The target is an SRPBCC domain-containing protein from the fungal family Mycenaceae. Its site combines a largely hydrophobic stretch of helix, a neighbouring loop rich in leucine and aromatic residues, and part of a strand.

Target sequence: MPVTRSVPKEGEWPTYFSTSVVINAPRQKVWDALVDFPAYAKWNPYLRESTLLDASKKPTLPGHEIVQGNYVALKAQMPPTLDDSVKPRGMTELVKHVDPQRQLAWGSHLPGWLFGAEHWNVLSDVPGGGTKFEIIAVFSGAGPYVMLRLMSLRQPFTEAIQGMAEGLKTRCEQSS

The starting design is a 77-residue minibinder that meets the site with two helices: PELNENGLTEAEKKALYRRIIAVLGPEWFASLARLDRLERSAARNGDTSPATRKAISDTEKKAIRLFEIMYDLAEKN

Folding the sequences together gives this model.
Amino acid sequence: MPVTRSVPKEGEWPTYFSTSVVINAPRQKVWDALVDFPAYAKWNPYLRESTLLDASKKPTLPGHEIVQGNYVALKAQMPPTLDDSVKPRGMTELVKHVDPQRQLAWGSHLPGWLFGAEHWNVLSDVPGGGTKFEIIAVFSGAGPYVMLRLMSLRQPFTEAIQGMAEGLKTRCEQSS
Amino acid sequence: PELNENGLTEAEKKALYRRIIAVLGPEWFASLARLDRLERSAARNGDTSPATRKAISDTEKKAIRLFEIMYDLAEKN
């Protein structure tokens, strides 16, 4: 049976990051933009490419609804920019939780001692019809030790998720 | 099943990479233990010499390189 997943709380993992923005758009519009993986390059300065993959790691057919057990092929860029002057790093992440219009999480499928990681996208309503978009990222194992302690990537990563959050805000607040 | 240029199936290739990671993992932890020892000894002795700084830096570089090798093997296989 699948295990019910909840949004990580500070203190539950060795390393915790959080950022949030308020987006002046309905939650459904924000969700639709969030799951529109082919369009990420247009607005997301952190994740320059994204491709939804099925459980066999093959590209999904048009109209496929994202579910737990899918994968996403991502190309992450630090520092975050909307141009292609910096070469992004490719990775494949496991979709760990889907609660449509509310929560989408992906993360590492590697052993936790090597590189434990989860990226949570959380949407909630705010008074007045807007949406709060929150990114929560948590890490464990050798990888975060190397990245954050030895390579000093804490601030670049903070900037990357802030860039993603602001990018989604700008994307969703533009006139269609 | 498809074979690679060395005559291995995908399952055999994954098993080989897991064995390599199992060899490198202890080396990574040893480099972490060495780094901790060097830093604590330097702090206790007030040692800021170039030789000590180089030993710490070399150990850090080794830890980074070992992690990168293990990560790439695990991610690709």
């Amino acid at each position: 049976m699948p295990v019910t997943r909840s949004v990580p709380k500070e203190g539950e993992w060795p390393t915790y990051f959080s950022t949030s923005v308020v987006i002046n758009a309905p939650r459904q519009k924000v969700w639709d933009a969030l799951v529109d993986f082919p369009a990420y390059a247009k607005w997301n300065p952190y994740l320059r490419e994204s491709t939804l993959l099925d459980a066999s790691k093959k590209p999904t057919l048009p109209g496929h609804e994202i579910v737990q057990g899918n994968y996403v092929a991502l190309k992450a860029q630090m520092p975050p920019t909307l141009d292609d002057s910096v070469k992004p790093r490719g990775m494949t992440e496991l979709v760990k939780h889907v609660d449509p219009q509310r929560q989408l999480a992906w993360g590492s499928h590697l052993p936790g001692w090597l590189f434990g990681a989860e990226h949570w996208n959380v949407l909630s309503d705010v008074p007045g019809g807007g949406t709060k978009f929150e990114i929560i990222a948590v890490f464990s194992g050798a990888g975060p030790y190397v990245m954050l302690r030895l390579m000093s990537l804490r601030q670049p990563f903070t900037e990357a998720i802030q860039g993603m959050a602001e990018g989604l805000k700008t994307r969703c607040e533009q006139s269609s | 099943p498809e074979l690679n240029e060395n005559g291995l199936t995908e399952a055999e290739k994954k098993a080989l990479y897991r064995r390599i990671i199992a060899v490198l993992g202890p080396e990574w932890f040893a480099s972490l233990a060495r780094l901790d020892r060097l830093e604590r000894s330097a702090a206790r002795n007030g040692d800021t010499s170039p030789a000590t700084r180089k030993a710490i830096s070399d150990t850090e570089k080794k830890a980074i390189r070992l992690f990168e090798i293990m990560y790439d093997l695990a991610e690709k296989n």

On the target, the helical part of the site spans Ala142 to Met151, the loop carries Leu110, Trp113, Leu114 and Phe115, and the strand supplies Arg89, Met91 and Thr92. Every structure and every effect on binding here is computed rather than measured.

With Glu75Gln in place, the binder is predicted to outbind the starting design. Glu75, near the end of the binder's second helix, hydrogen-bonds to the backbone of target Thr92, whereas the glutamine in this model lies against target Leu110. The two side chains are nearly the same shape, so the likely advantage is that a neutral amide is easier to bury beside a leucine than a carboxylate is. This variant becomes the current lead.

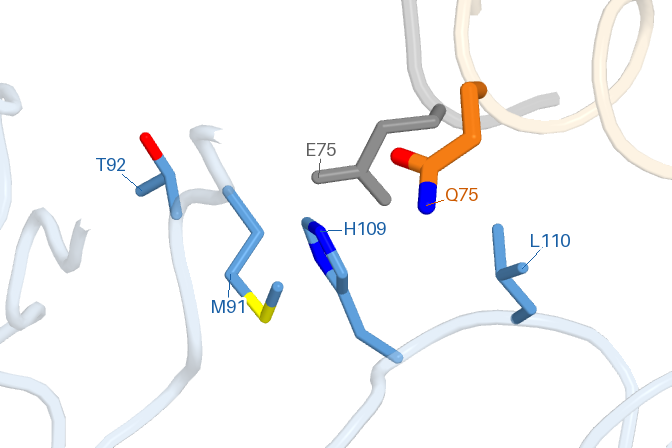
Glu75Gln, with the old side chain in gray, the new one in orange, and target Met91, Thr92, His109 and Leu110 in blue. In every panel, a dashed line is a polar contact in that particular model; the text goes by what most predictions agree on, which may be fewer bonds.

The pair Glu60Lys and Phe67Ile appears severely detrimental to predicted binding. Both sit on the second helix, where Glu60 touches target Leu150 and Phe67 reaches between the target's loop (Leu114, Phe115) and helix (Ala142, Gly143, Val146). The variant cannot be placed reliably on the target. I suspect the loss of the bridging ring, but this pair cannot separate that from the charge reversal, and neither edit is kept.

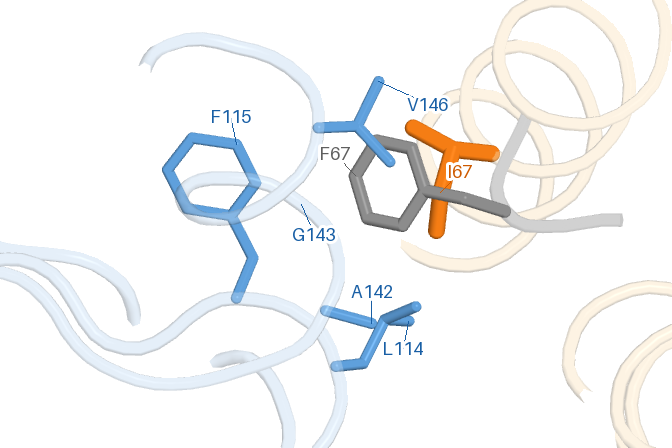
Phe67Ile among target Leu114, Phe115, Ala142, Gly143 and Val146.

With Ala74Leu, modelled binding holds steady. Alanine and leucine both meet target Leu110 from the second helix. Elsewhere, binder Ile21 and Trp28 pick up target Leu114 while Phe67 loses it, and binder Glu60 leaves target Leu150. The salt bridge from binder Glu39 to target Arg149 also goes, and binder Lys13 approaches the like charge of target Lys57. Gains and losses may simply cancel, and the lead keeps its alanine.

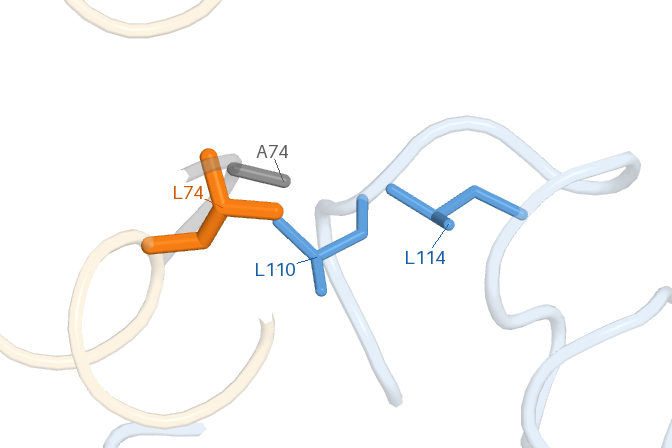
Ala74Leu beside target Leu110 and Leu114.

Carrying Ile21Phe, the binder is expected to underperform the current lead. Ile21, on the first helix, rests against target Trp113, and with phenylalanine there the complex has no dependable arrangement. Pairing a ring with a tryptophan sounds attractive, but the space may suit only the more compact isoleucine, which stays.

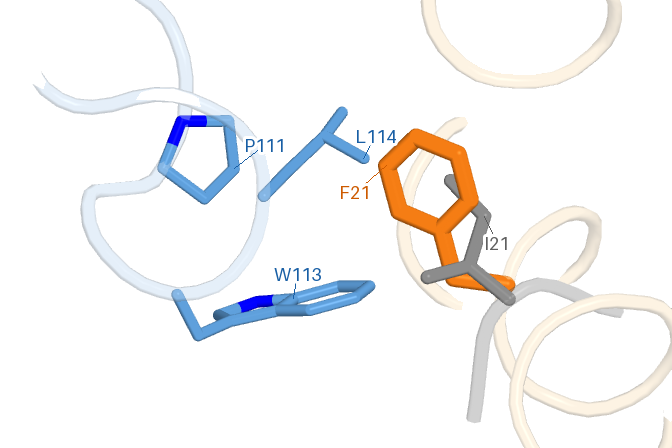
Ile21Phe near target Pro111, Trp113 and Leu114.

Ile64Phe looks strongly detrimental to computed binding. From the middle of the second helix, Ile64 nestles among target Val146, Leu150 and Met151. The phenylalanine variant finds no convincing position, so its contacts cannot be read. Presumably a long, rigid ring overfills a patch that isoleucine already fits.

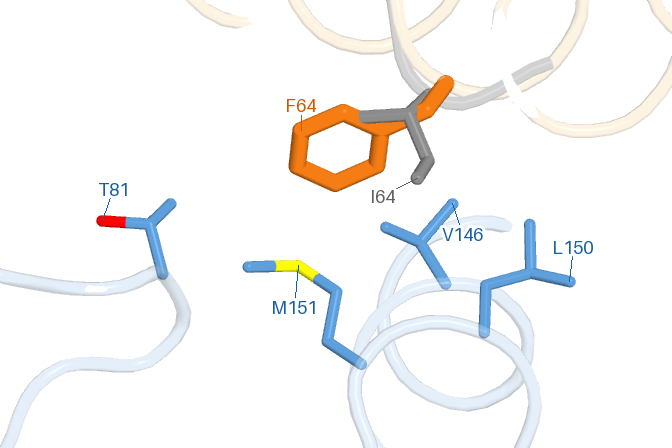
Ile64Phe overlaid on the lead's pose, with target Thr81, Val146, Leu150 and Met151.

With Leu32Tyr and Gln75Phe together, predicted binding weakens sharply. In the lead, Leu32 on the first helix contacts target Tyr145, and Gln75 contacts target Leu110. Once both are aromatic, the binding geometry becomes uncertain. Either ring could be crowding its neighbours, and the blame cannot be assigned to one alone.

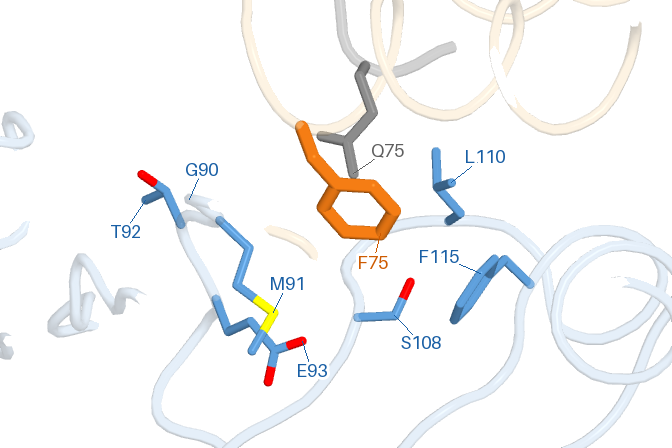
Gln75Phe with target Gly90 to Glu93, Ser108, Leu110 and Phe115.

With Phe67Gly in place, the binder is predicted to fall far short of the current lead. The ring that joined target Leu114 and Phe115 to Ala142, Gly143 and Val146 is gone, and no well-defined complex remains. Glycine probably leaves a hole in the centre of the hydrophobic interface, and its flexibility may also loosen the binder's helix.

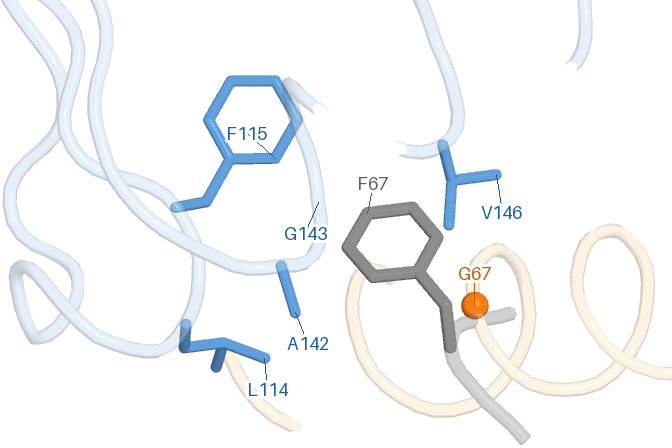
Phe67Gly facing target Leu114, Phe115, Ala142, Gly143 and Val146.

Phe67Tyr appears detrimental to modelled binding. Tyrosine retains target Leu114, Ala142, Gly143 and Val146 but loses Phe115, and binder Glu60 slips off target Leu150. The only addition is a hydroxyl, which I take to be costly in such nonpolar surroundings, where it gains no evident hydrogen bond. Phe67 stays.

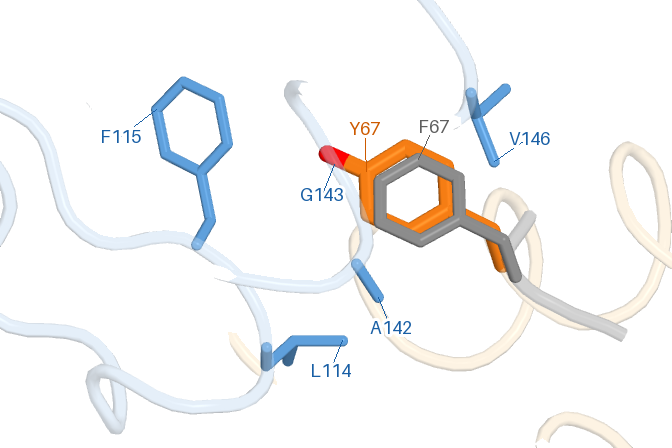
Phe67Tyr amid target Leu114, Phe115, Ala142, Gly143 and Val146.

With Ala74Ile, computed binding drops steeply. Alanine's contact with target Leu110 gives way to a complex too uncertain to interpret. Since leucine is tolerated here, volume alone is an unlikely cause. Isoleucine branches at the beta carbon, and bulk so close to the backbone may strain the helix or hold it off the target loop.

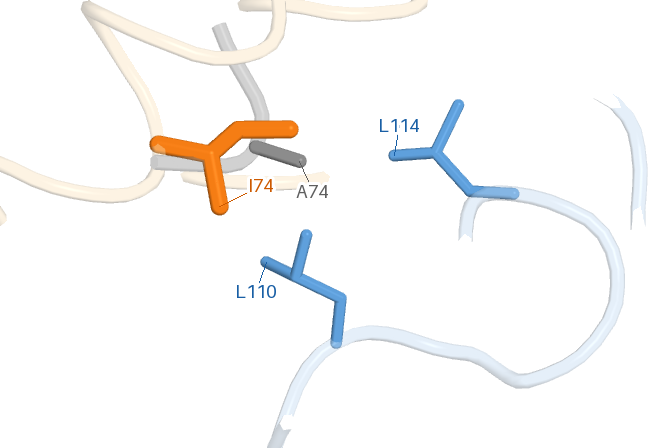
Ala74Ile next to target Leu110 and Leu114.

With Glu60Val in place, the binder is expected to match the current lead. Valine touches target Leu150 as the glutamate does, while the salt bridge between binder Glu39 and target Arg149 disappears. A more hydrophobic side chain seems to buy nothing overall at this position, and the edit is not carried forward.

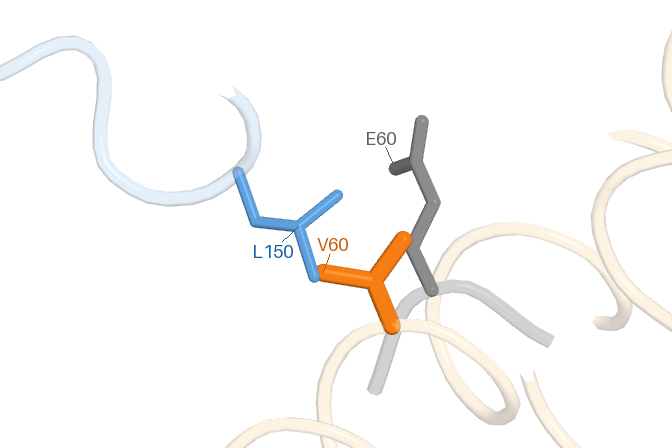
Glu60Val beside target Leu150.

The combination of Glu68Leu and Tyr71Phe appears highly beneficial to predicted binding. On the second helix, Glu68 has no consistent partner, whereas leucine reaches target Met151. Phe71 preserves the tyrosine's contacts with target Leu110 and Phe115 and adds Arg89 in this model. Binder Asn77 also gains a backbone hydrogen bond to target Lys57, though Glu60 loses target Leu150. Removing a charge and a hydroxyl plausibly gives a more continuous hydrophobic face, but the share of each edit is unknown. Both pass into the new lead, alongside Gln75.

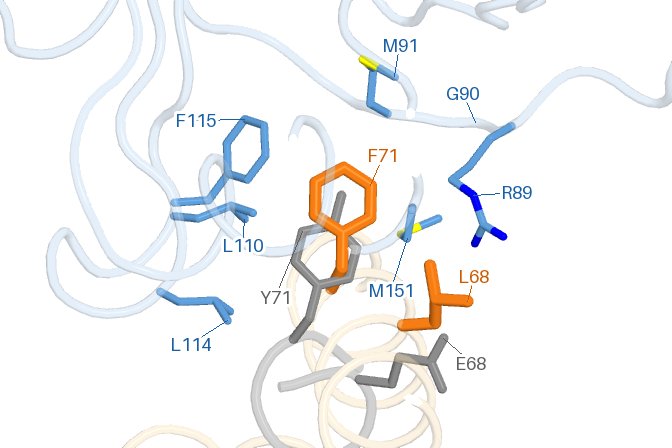
Tyr71Phe and Glu68Leu with target Arg89, Met91, Leu110, Leu114, Phe115 and Met151.

With Leu35Phe, modelled binding is essentially unchanged. Either side chain reaches from the first helix to target Leu150, and binder Phe29 gains a contact with target Ala142. There seems to be room for a ring here but little reward for it, so leucine remains.

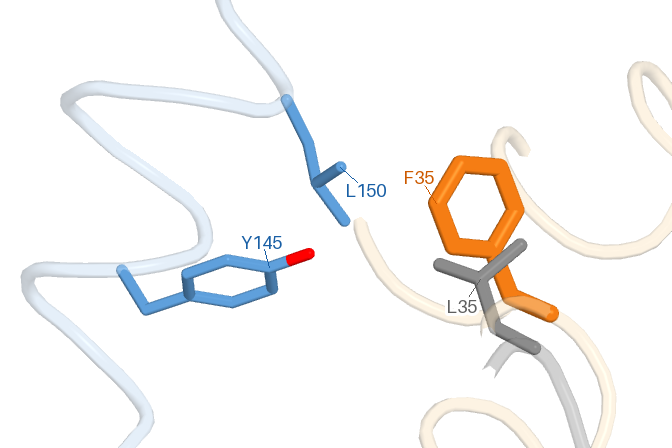
Leu35Phe near target Tyr145 and Leu150.

With Gly25Arg, the binder is predicted to outbind the current lead. Gly25, on the first helix, only grazes target Trp113, while arginine lies against it. Its long aliphatic stem can cover the indole and its guanidinium could add a cation–pi interaction. Replacing glycine may also steady the helix. Arg25 joins the lead.

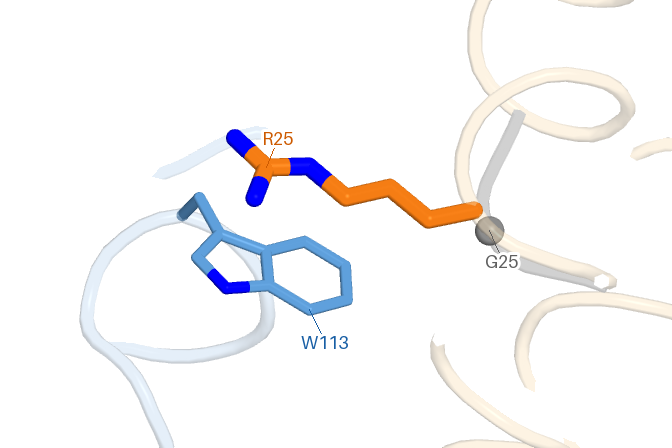
Gly25Arg beside target Trp113.

Gln75Trp looks detrimental to computed binding. In the current lead, Gln75 contacts target Met91 and Leu110 and hydrogen-bonds to the backbone of Thr92. Tryptophan keeps the nonpolar contacts but no longer engages Thr92. The indole may be too bulky to settle closely against the strand, and it is not kept.

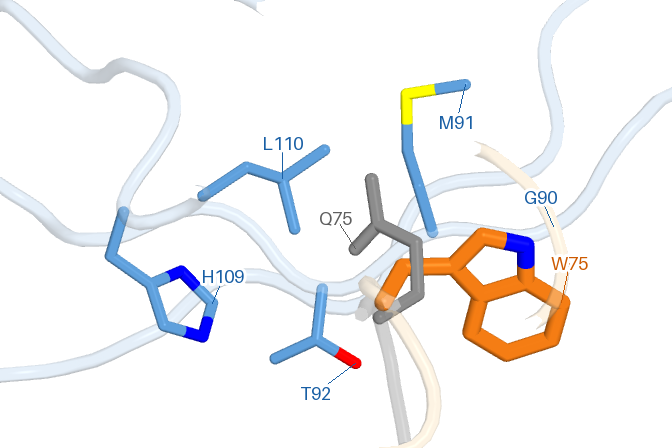
Gln75Trp with target Gly90, Met91, Thr92, His109 and Leu110.

With Phe71Val, predicted binding weakens greatly. Phenylalanine reaches target Leu110 and Phe115, but valine meets only Leu114. Although binder Phe67 gains target Ala142, Trp28 on the other helix loses target Leu114, Gly143 and Val146. This suggests that the ring at position 71 helps seat the whole binder, a job the short, branched valine does poorly.

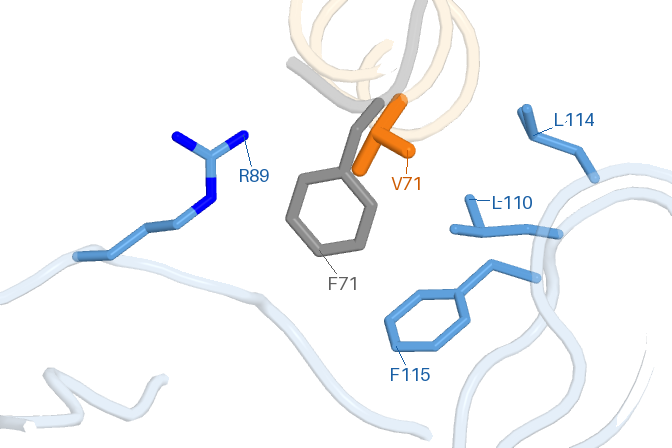
Phe71Val among target Arg89, Leu110, Leu114 and Phe115.

With Gln75His in place, the binder is computed to be on a par with the current lead. Histidine touches target Met91, Thr92 and Leu110 without glutamine's hydrogen bond, and binder Phe71 gains target Met91. That bond therefore seems replaceable when a moderately sized, mostly neutral side chain fits against the strand. The lead retains glutamine.

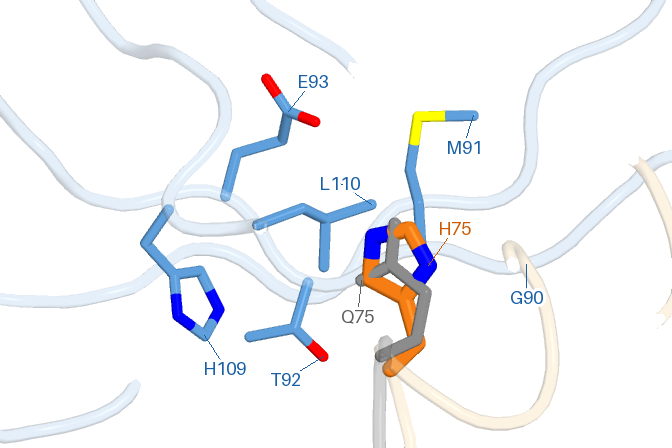
Gln75His alongside target Gly90 to Glu93, His109 and Leu110.

Asn77Ser appears inconsequential for predicted binding. The binder's last residue gives up its backbone hydrogen bond to target Lys57 and finds no lasting replacement, and binder Leu32 loses target Tyr145. A bond made by a mobile chain end is probably worth little. The lead is unchanged.

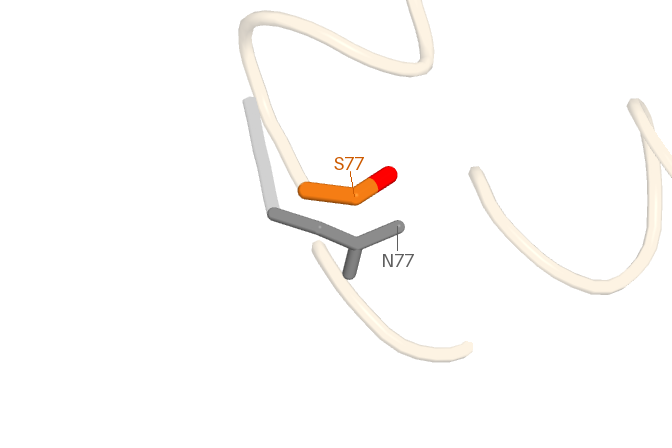
Asn77Ser, with no target residue near enough to be drawn.

With Leu35Met and Phe67Trp together, modelled binding weakens. Methionine keeps target Leu150 and adds Tyr145. Tryptophan holds most of phenylalanine's contacts, trades target Met151 for Met147, and hydrogen-bonds to the backbone of Leu114, while binder Glu60 regains target Leu150. On the first helix, however, Trp28 loses target Leu114 and Gly143, and Phe29 loses target Trp113. The larger ring may be wedging that helix away, although a contribution from the methionine cannot be excluded. Neither edit is kept.

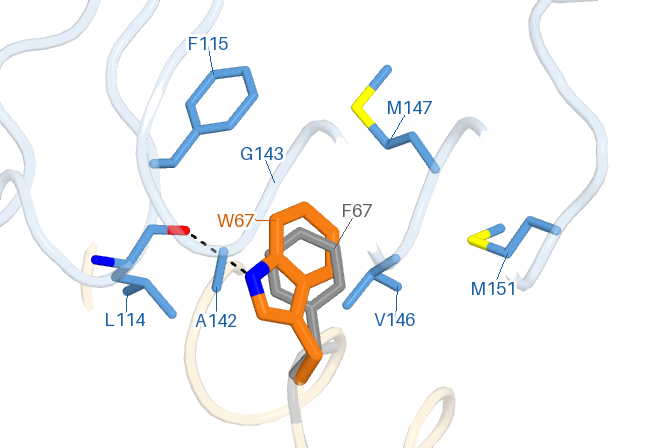
Phe67Trp among target Leu114, Phe115, Gly143, Val146, Met147 and Met151.

The best design overall carries Gly25Arg, Glu68Leu, Tyr71Phe and Glu75Gln. It is predicted to bind far better than the starting design, and its interface is modelled with confidence.

Final sequence: PELNENGLTEAEKKALYRRIIAVLRPEWFASLARLDRLERSAARNGDTSPATRKAISDTEKKAIRLFLIMFDLAQKN

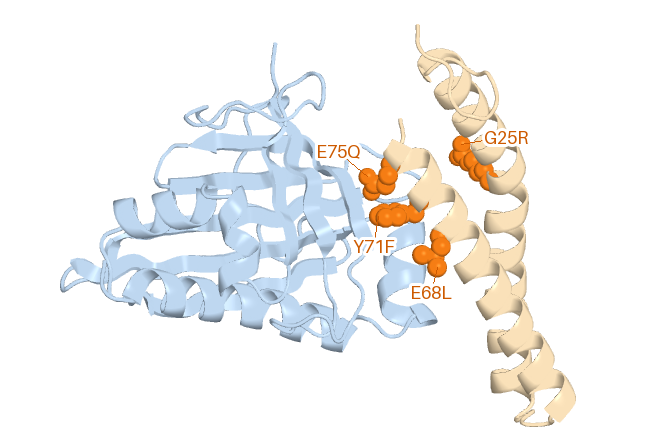
The final complex, with the target in pale blue, the binder in pale orange, and the side chains that differ from the start as orange spheres.

For this target, the predictions favor a closely fitted hydrophobic face on the binder's second helix. Phe67 bridges the target's loop and helix, Ile64 fits among target Val146, Leu150 and Met151, and Phe71 covers target Leu110 and Phe115. Leu68, favored jointly with Phe71, extends that face over target Met151. Toward the strand, binder position 75 does best with a medium-sized, neutral polar residue, glutamine or histidine. The first helix should surround target Trp113, as Ile21, Arg25, Trp28 and Phe29 do, with arginine preferred to glycine at 25. Salt bridges from binder Glu39 to target Arg149 and from binder Asp72 to target Arg89 flank the core, though neither is tested directly.

The predictions leave some freedom in the binder, accepting phenylalanine at 35, valine at 60, leucine at 74 and serine at 77. They argue against removing the rings at 67 or 71, adding a hydroxyl at 67, and putting beta-branched isoleucine at 74. Extra aromatic bulk is no general remedy on this hydrophobic site: phenylalanine at 21 or 64 and tryptophan at 75 are all predicted to weaken binding.